Reading a minibinder interface on UPF0291 protein EUBELI_00985

A phenylalanine sits on a helix in the middle of this binding site, with a tyrosine, leucines and arginines on neighbouring turns. It belongs to the target, UPF0291 protein EUBELI_00985 from Lachnospira eligens, and its partner here is a minibinder of 93 residues. All structures and outcomes below come from computation, and none is measured.

Target sequence: MVTEKTLERINELYHKSKAEGLTDAELAEQKQLRADYVKAFRENLRGQLESIKIKNPDGSLIDVKARHDEKMKRLAEEQAEKGN

Starting binder: SLSDADAILLLLGRIANLFMAFIEEALGKVPSRREFRRALRRLKREVSREMRRLKRYVQDPEGLRAIRRVLRRHIHPNEGFWYAIRAGGLDNQ

Folding the sequences together gives this model.
């Protein structure tokens, strides 16, 4: 999702904002690109952390991703049943 | 146990949020080299604090090592991160 081109554009808009200011369209673009970068970073970091399998002393595994996925599924089911 | 997995999930989320706060600050303005180093040291201290809490629930040395490896990948301990934000992603290097 976020590319090296995206980071270059964020940097360009930052420097332009300091030198001469941004148009309304450029301000909206900057806000969206920053949000996209933050979201992609969060998803990548969380995804890598959740992929780790943690071994209990008895040999069983704590599967953080499976636990998170099950929790999200349960919450979605609860929201559907309660109408929100 | 279920409560341990929930605690681990919560603590990993807290750590991710610390990284997010750091990244959002860096994208809001281009900090000085000194400001960046100060913010990075603060992030490292806060992450270390959460890692100590996580160790109470994670008794697997390999699991802890894997977690630390991921965290290190998402932040470089030197000035390269600041330049990468300006010139393109550090995580591509």

At the start, the binder's first helix runs from the target's Arg67 past that phenylalanine, Phe41, to Arg34. Its third helix lies against the target's Leu45, Leu49 and Ile52, and the preceding loop meets the target strand at Ile54 and Lys55. Each step mutates the incumbent, the best binder so far, and is judged against it.

Step 1. Do L9A, M20A and I23L damage binding to the target?

Prediction: They don't; modelled binding improves greatly, and this becomes the incumbent. Binder Leu23 keeps isoleucine's contacts with target Tyr37 and Phe41 and adds Val38. Binder Ala20 gives up methionine's contact with target Phe41 but stays against Arg42, while binder Ala9 loses target His68. A small residue beside a leucine may fit this helix more closely, though no single mutation can take the credit.

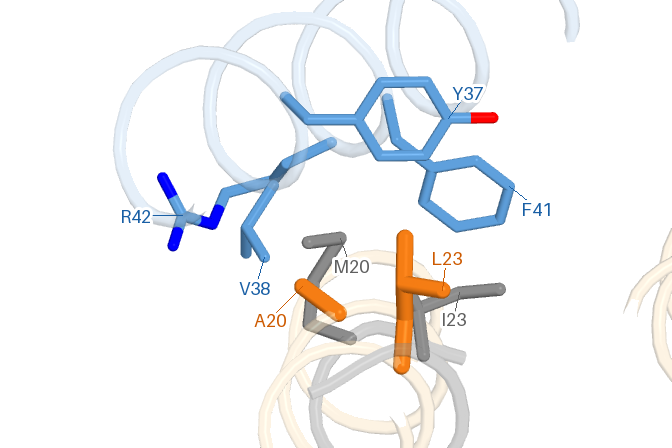
I23L and M20A beside target Tyr37, Val38, Phe41 and Arg42, with old side chains gray, new ones orange and target residues blue. The close-ups each come from a single predicted structure, whose polar contacts are dashed; the text counts only contacts that most of the models share.

Step 2. Should we worry that L12F and I15D might wreck binding?

Prediction: Yes, binding is expected to worsen sharply, and the binder cannot be placed reliably. In the incumbent, Leu12 rests on target Leu49 and Glu50, and Ile15 grazes the same leucine. A charge beside that hydrophobic residue, a bulky ring, or both could be responsible.

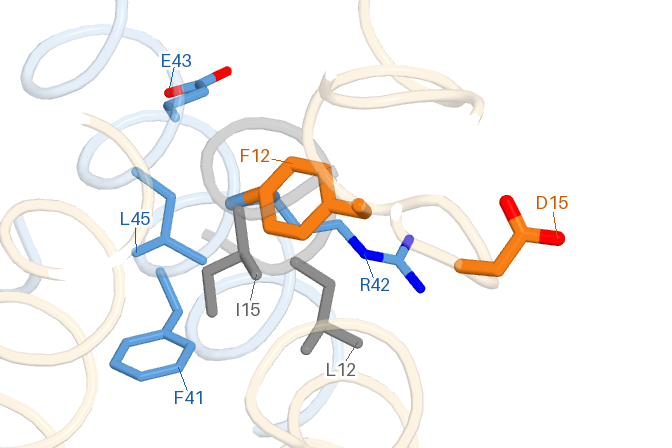
L12F and I15D, shown with target Phe41, Arg42, Glu43 and Leu45.

Step 3. Assume I15L, N78T and F81D are introduced. Does binding drop?

Prediction: No, it is computed to stay about level, so the incumbent remains. Binder Leu15 is as peripheral as the isoleucine it replaces, and position 78 has no steady partner either way. Binder Asp81 gains a hydrogen bond to target Tyr37, but the new contact brings no net benefit.

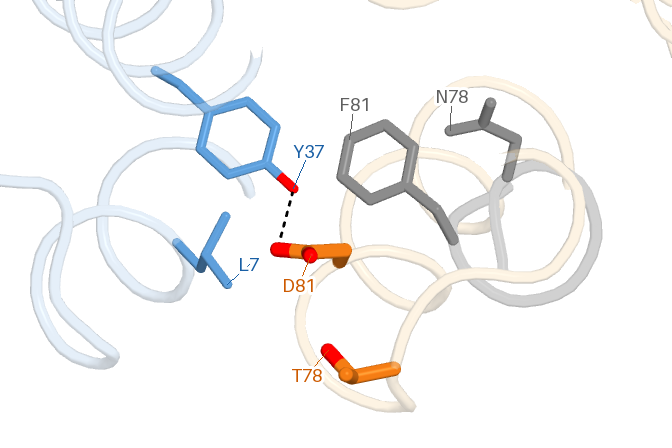
F81D and N78T, shown with target Leu7 and Tyr37.

Step 4. Would L12S, G13W and A66L count as affinity-maturing changes?

Prediction: No, predicted affinity stays roughly flat, and they are not kept. Binder Ser12 retains target Leu49 but loses Glu50. The new tryptophan leans on target Arg46, which glycine hardly reaches, and the new leucine meets target Ile52 as alanine does. Gains and losses may cancel.

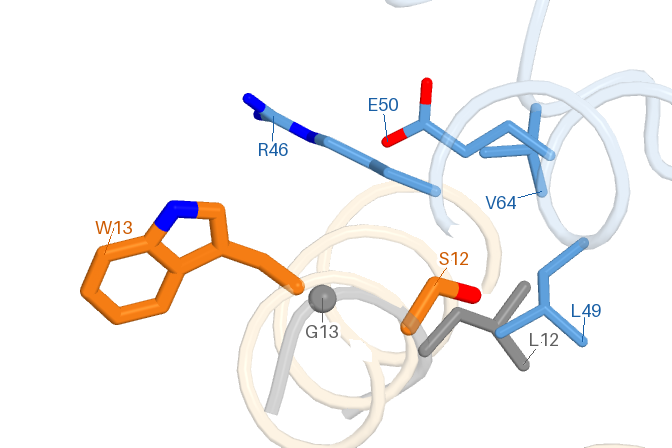
L12S and G13W near target Arg46, Leu49, Glu50 and Val64.

Step 5. Do A9L and A66Q harm binding?

Prediction: They don't; computed binding improves, and both are carried forward. The restored binder Leu9 lies against target Glu50 and His68, where alanine only brushes Glu50 and Val64. Binder Gln66 keeps the contact with target Ile52, and binder Asp6 gains a salt bridge to target Lys71. Leucine plausibly fills a gap, which suggests that step 1 succeeds despite L9A.

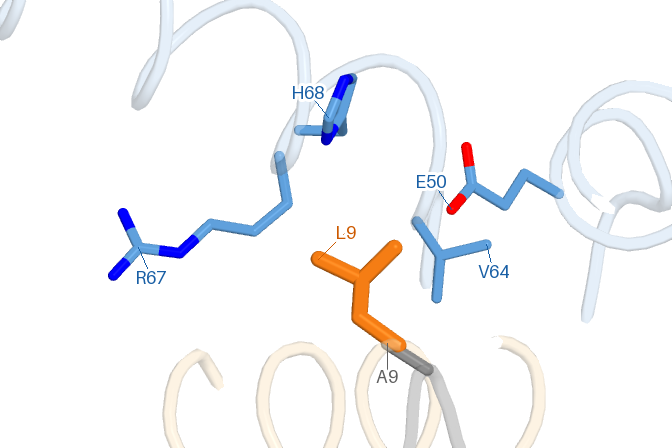
A9L among target Glu50, Val64, Arg67 and His68.

Step 6. Is there reason to fear that L2Q, A20W and A87S spoil binding?

Prediction: Yes, binding is predicted to be far weaker. Binder Gln2 and Ser87 form hydrogen bonds to target Arg67 and Asn11, the latter involving backbone, and Trp20 spreads across target Val38 and Arg42. However, binder Asp6 loses its bridge to target Lys71, and binder Ile8 leaves target Ile54. The large ring may displace the first helix, consistent with alanine faring better than methionine in step 1.

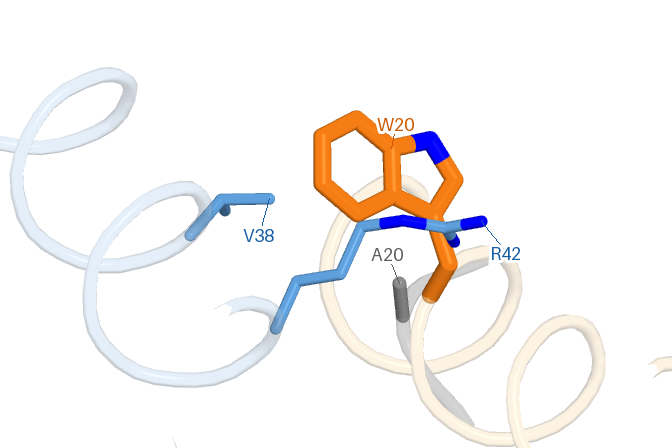
A20W beside target Val38 and Arg42.

Step 7. Suppose D60E and R86W are made. Does binding fall?

Prediction: Yes, it is expected to fall steeply. Binder Asp60 hydrogen bonds to the backbone of target Lys55; the longer glutamate touches Lys55, Asn56 and Pro57 without making that bond. Binder position 86 only skims the target with either residue, so a poorer fit at the strand is the likelier cause.

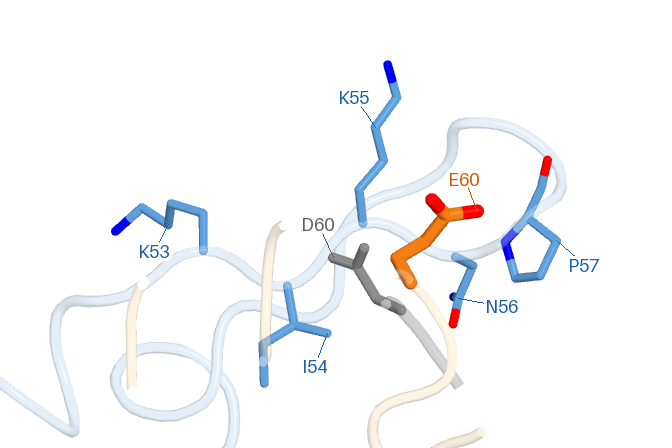
D60E alongside target Lys53 through Pro57.

Step 8. Would L12H, V58I and G63S mature affinity?

Prediction: Yes, modelled affinity rises slightly, giving a new incumbent. Binder His12 keeps leucine's contacts with target Leu49 and Glu50, and Ile58, like valine, rests on target Ile54. Where glycine scarcely reaches target Ile52, binder Ser63 meets Ile54 and hydrogen bonds to the Lys55 backbone, while binder Asp60 loses its own bond there. Trading one bond for another may explain why the gain is small.

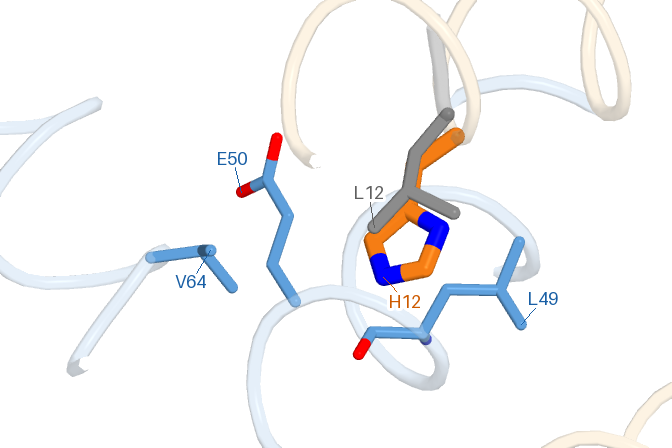
L12H near target Leu49, Glu50 and Val64.

Step 9. Do A16E, L27V and V30L damage binding?

Prediction: They do; computed binding suffers. Binder Glu16 adds a salt bridge to target Arg42, and Leu30 extends beyond target Tyr14 to Asn11 and His15. But the shorter binder Val27 lets go of target Arg34, and binder Ala20 and Leu23 lose target Arg42 and Val38 respectively. The additions seem not to repay the loosened central packing.

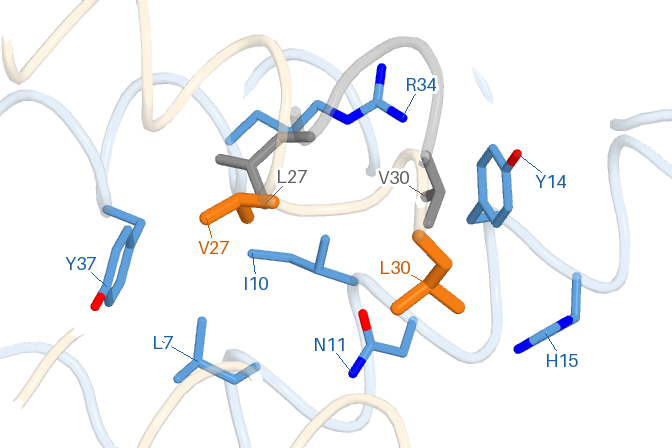
L27V and V30L with target Ile10, Asn11, Tyr14, His15, Arg34 and Tyr37.

Step 10. Should V70Y and N78I make us nervous about binding?

Prediction: Yes, binding is predicted to worsen greatly, with no trustworthy arrangement of the complex. The incumbent's Val70 sits against target Leu49, whereas its Asn78 has no lasting contact. Tyrosine is probably too large for the valine's place, although the two mutations are not separated.

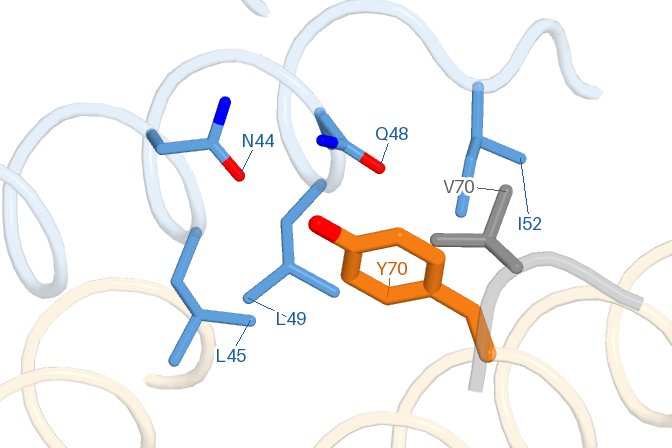
V70Y with target Asn44, Leu45, Gln48, Leu49 and Ile52.

Step 11. Assume L2W, V70D and R86Y go in. Does binding drop?

Prediction: Yes, a large drop is expected, and the binder's placement is again uncertain. In the incumbent, Leu2 grazes target Arg67 and Arg86 rests on target Asn11, at opposite ends of the site. The stronger suspect is binder Asp70, since burying a carboxylate against target Leu49 would strip it of water without offering a polar partner.

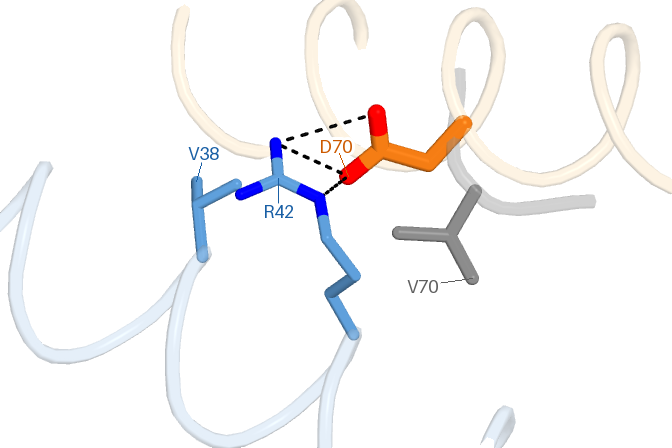
V70D, shown with target Val38 and Arg42.

Step 12. Are L2E, H74I and L90M affinity-maturing changes?

Prediction: No, computed affinity is about the same, and the incumbent stands. Binder Ile74 covers target Phe41 and Leu45 just as histidine does, suggesting that packing is what counts there. Binder Glu2 gains a salt bridge to target Arg67, perhaps offset by repulsion from target Glu70. Binder position 90 goes from a faint contact to no steady one.

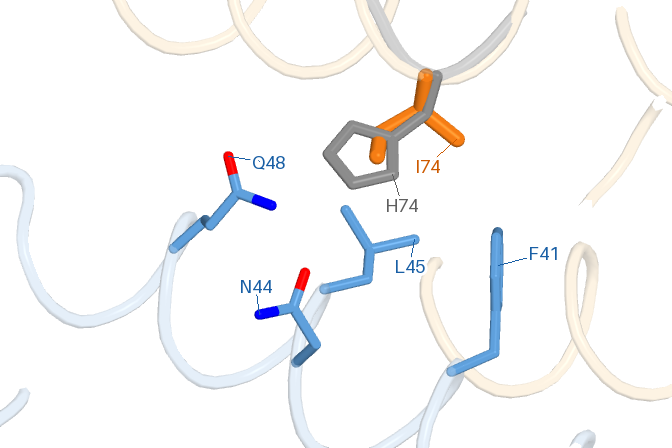
H74I beside target Phe41, Asn44, Leu45 and Gln48.

Step 13. Do H12Y, L27K and D60E impair binding?

Prediction: They do; modelled binding suffers badly, and no dependable pose emerges. All three alter existing contacts: binder His12 with target Leu49 and Glu50, Leu27 with target Arg34 and Tyr37, and Asp60 with target Lys55. Tyrosine may crowd its site, lysine may repel the arginine, and glutamate echoes step 7, so the blame cannot be assigned.

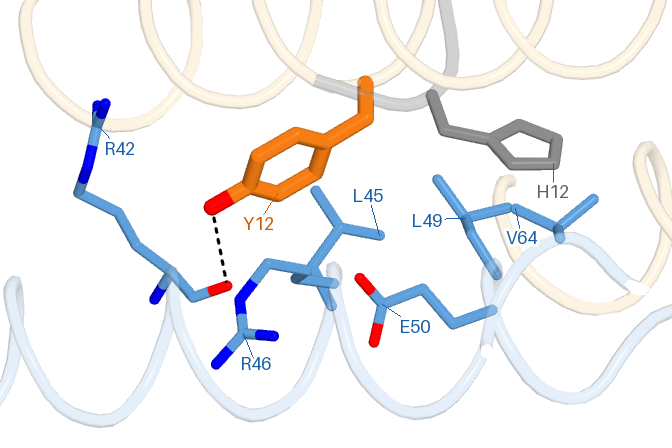
H12Y with target Leu45, Arg46, Leu49 and Glu50.

Step 14. Need we worry that L9V, Q66E and I67M weaken binding?

Prediction: Yes, binding is predicted to worsen. Binder Val9 keeps target His68 and picks up Arg46 and Arg67, but loses Glu50. Binder Glu66 and Met67 both stay on target Ile52, with methionine also reaching Ile54. The cost may lie elsewhere, as the binder's Asp6 bridge to target Lys71, Ser63 bond to target Lys55 and Leu23 contact with target Val38 all disappear.

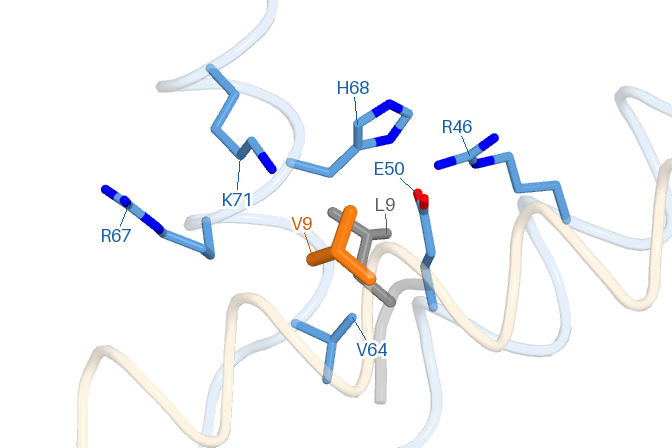
L9V among target Arg46, Glu50, Arg67, His68 and Lys71.

Step 15. Suppose L27D, D60E and V70Y are introduced. Does binding decline?

Prediction: Yes, it is computed to decline sharply, and the binder sits differently. Its Asp27 trades leucine's packing for salt bridges with target Lys31 and Arg34, and its Glu60 moves from target Lys55 to Lys53. Its Tyr70 leaves target Leu49 for Phe41, Asn44 and Leu45. These contacts belong to a shifted pose, probably because the original one cannot accommodate the new side chains.

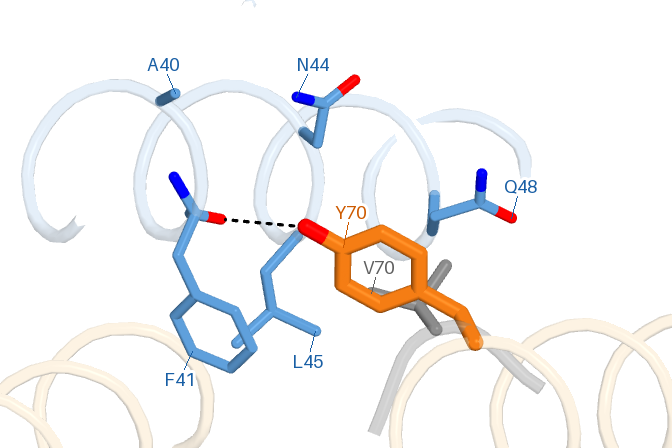
V70Y, shown with target Ala40, Phe41, Asn44, Leu45 and Gln48.

The best design overall is the incumbent from step 8, predicted to bind far better than the start and with a confidently modelled interface. It carries L12H, M20A, I23L, V58I, G63S and A66Q.

Final binder: SLSDADAILLLHGRIANLFAAFLEEALGKVPSRREFRRALRRLKREVSREMRRLKRYIQDPESLRQIRRVLRRHIHPNEGFWYAIRAGGLDNQ

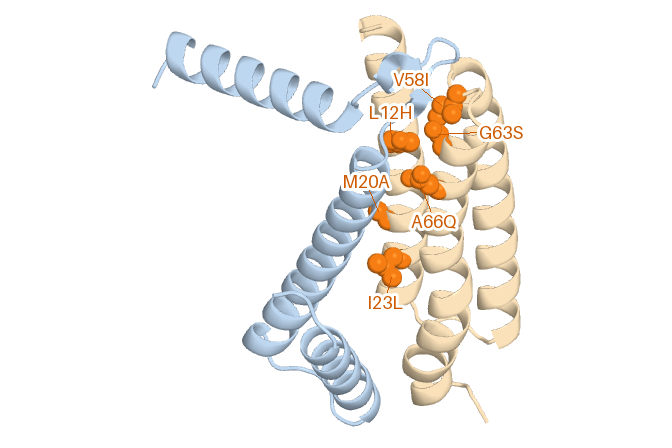
The final complex, with the target pale blue, the binder pale orange and side chains that differ from the start as orange spheres.

The predictions favor a closely fitted, largely hydrophobic face over the target's Tyr37, Val38, Phe41, Leu45 and Leu49. On the binder, that means Phe19, leucines at 23 and 27, a small residue at 20 and a compact, nonpolar Val70, with histidine or isoleucine at 74 and histidine or leucine at 12. Farther out, they favor binder Leu9 against target Glu50 and His68, binder Asp6 near target Arg67 and Lys71, and aliphatic side chains at binder 58 and 67 for target Ile54 and Ile52. The binder's short, polar Asp60 and Ser63 suit the target strand, with one of them bonding to the Lys55 backbone.

The predictions disfavor designs with bulk at binder 20, tyrosine or aspartate at 70, phenylalanine or tyrosine at 12, aspartate at 15, charge at 27 or glutamate at 60. Each of these lessons is inferred from mutations made in groups. Across them, extra hydrogen bonds and salt bridges do not appear to compensate for disturbed packing.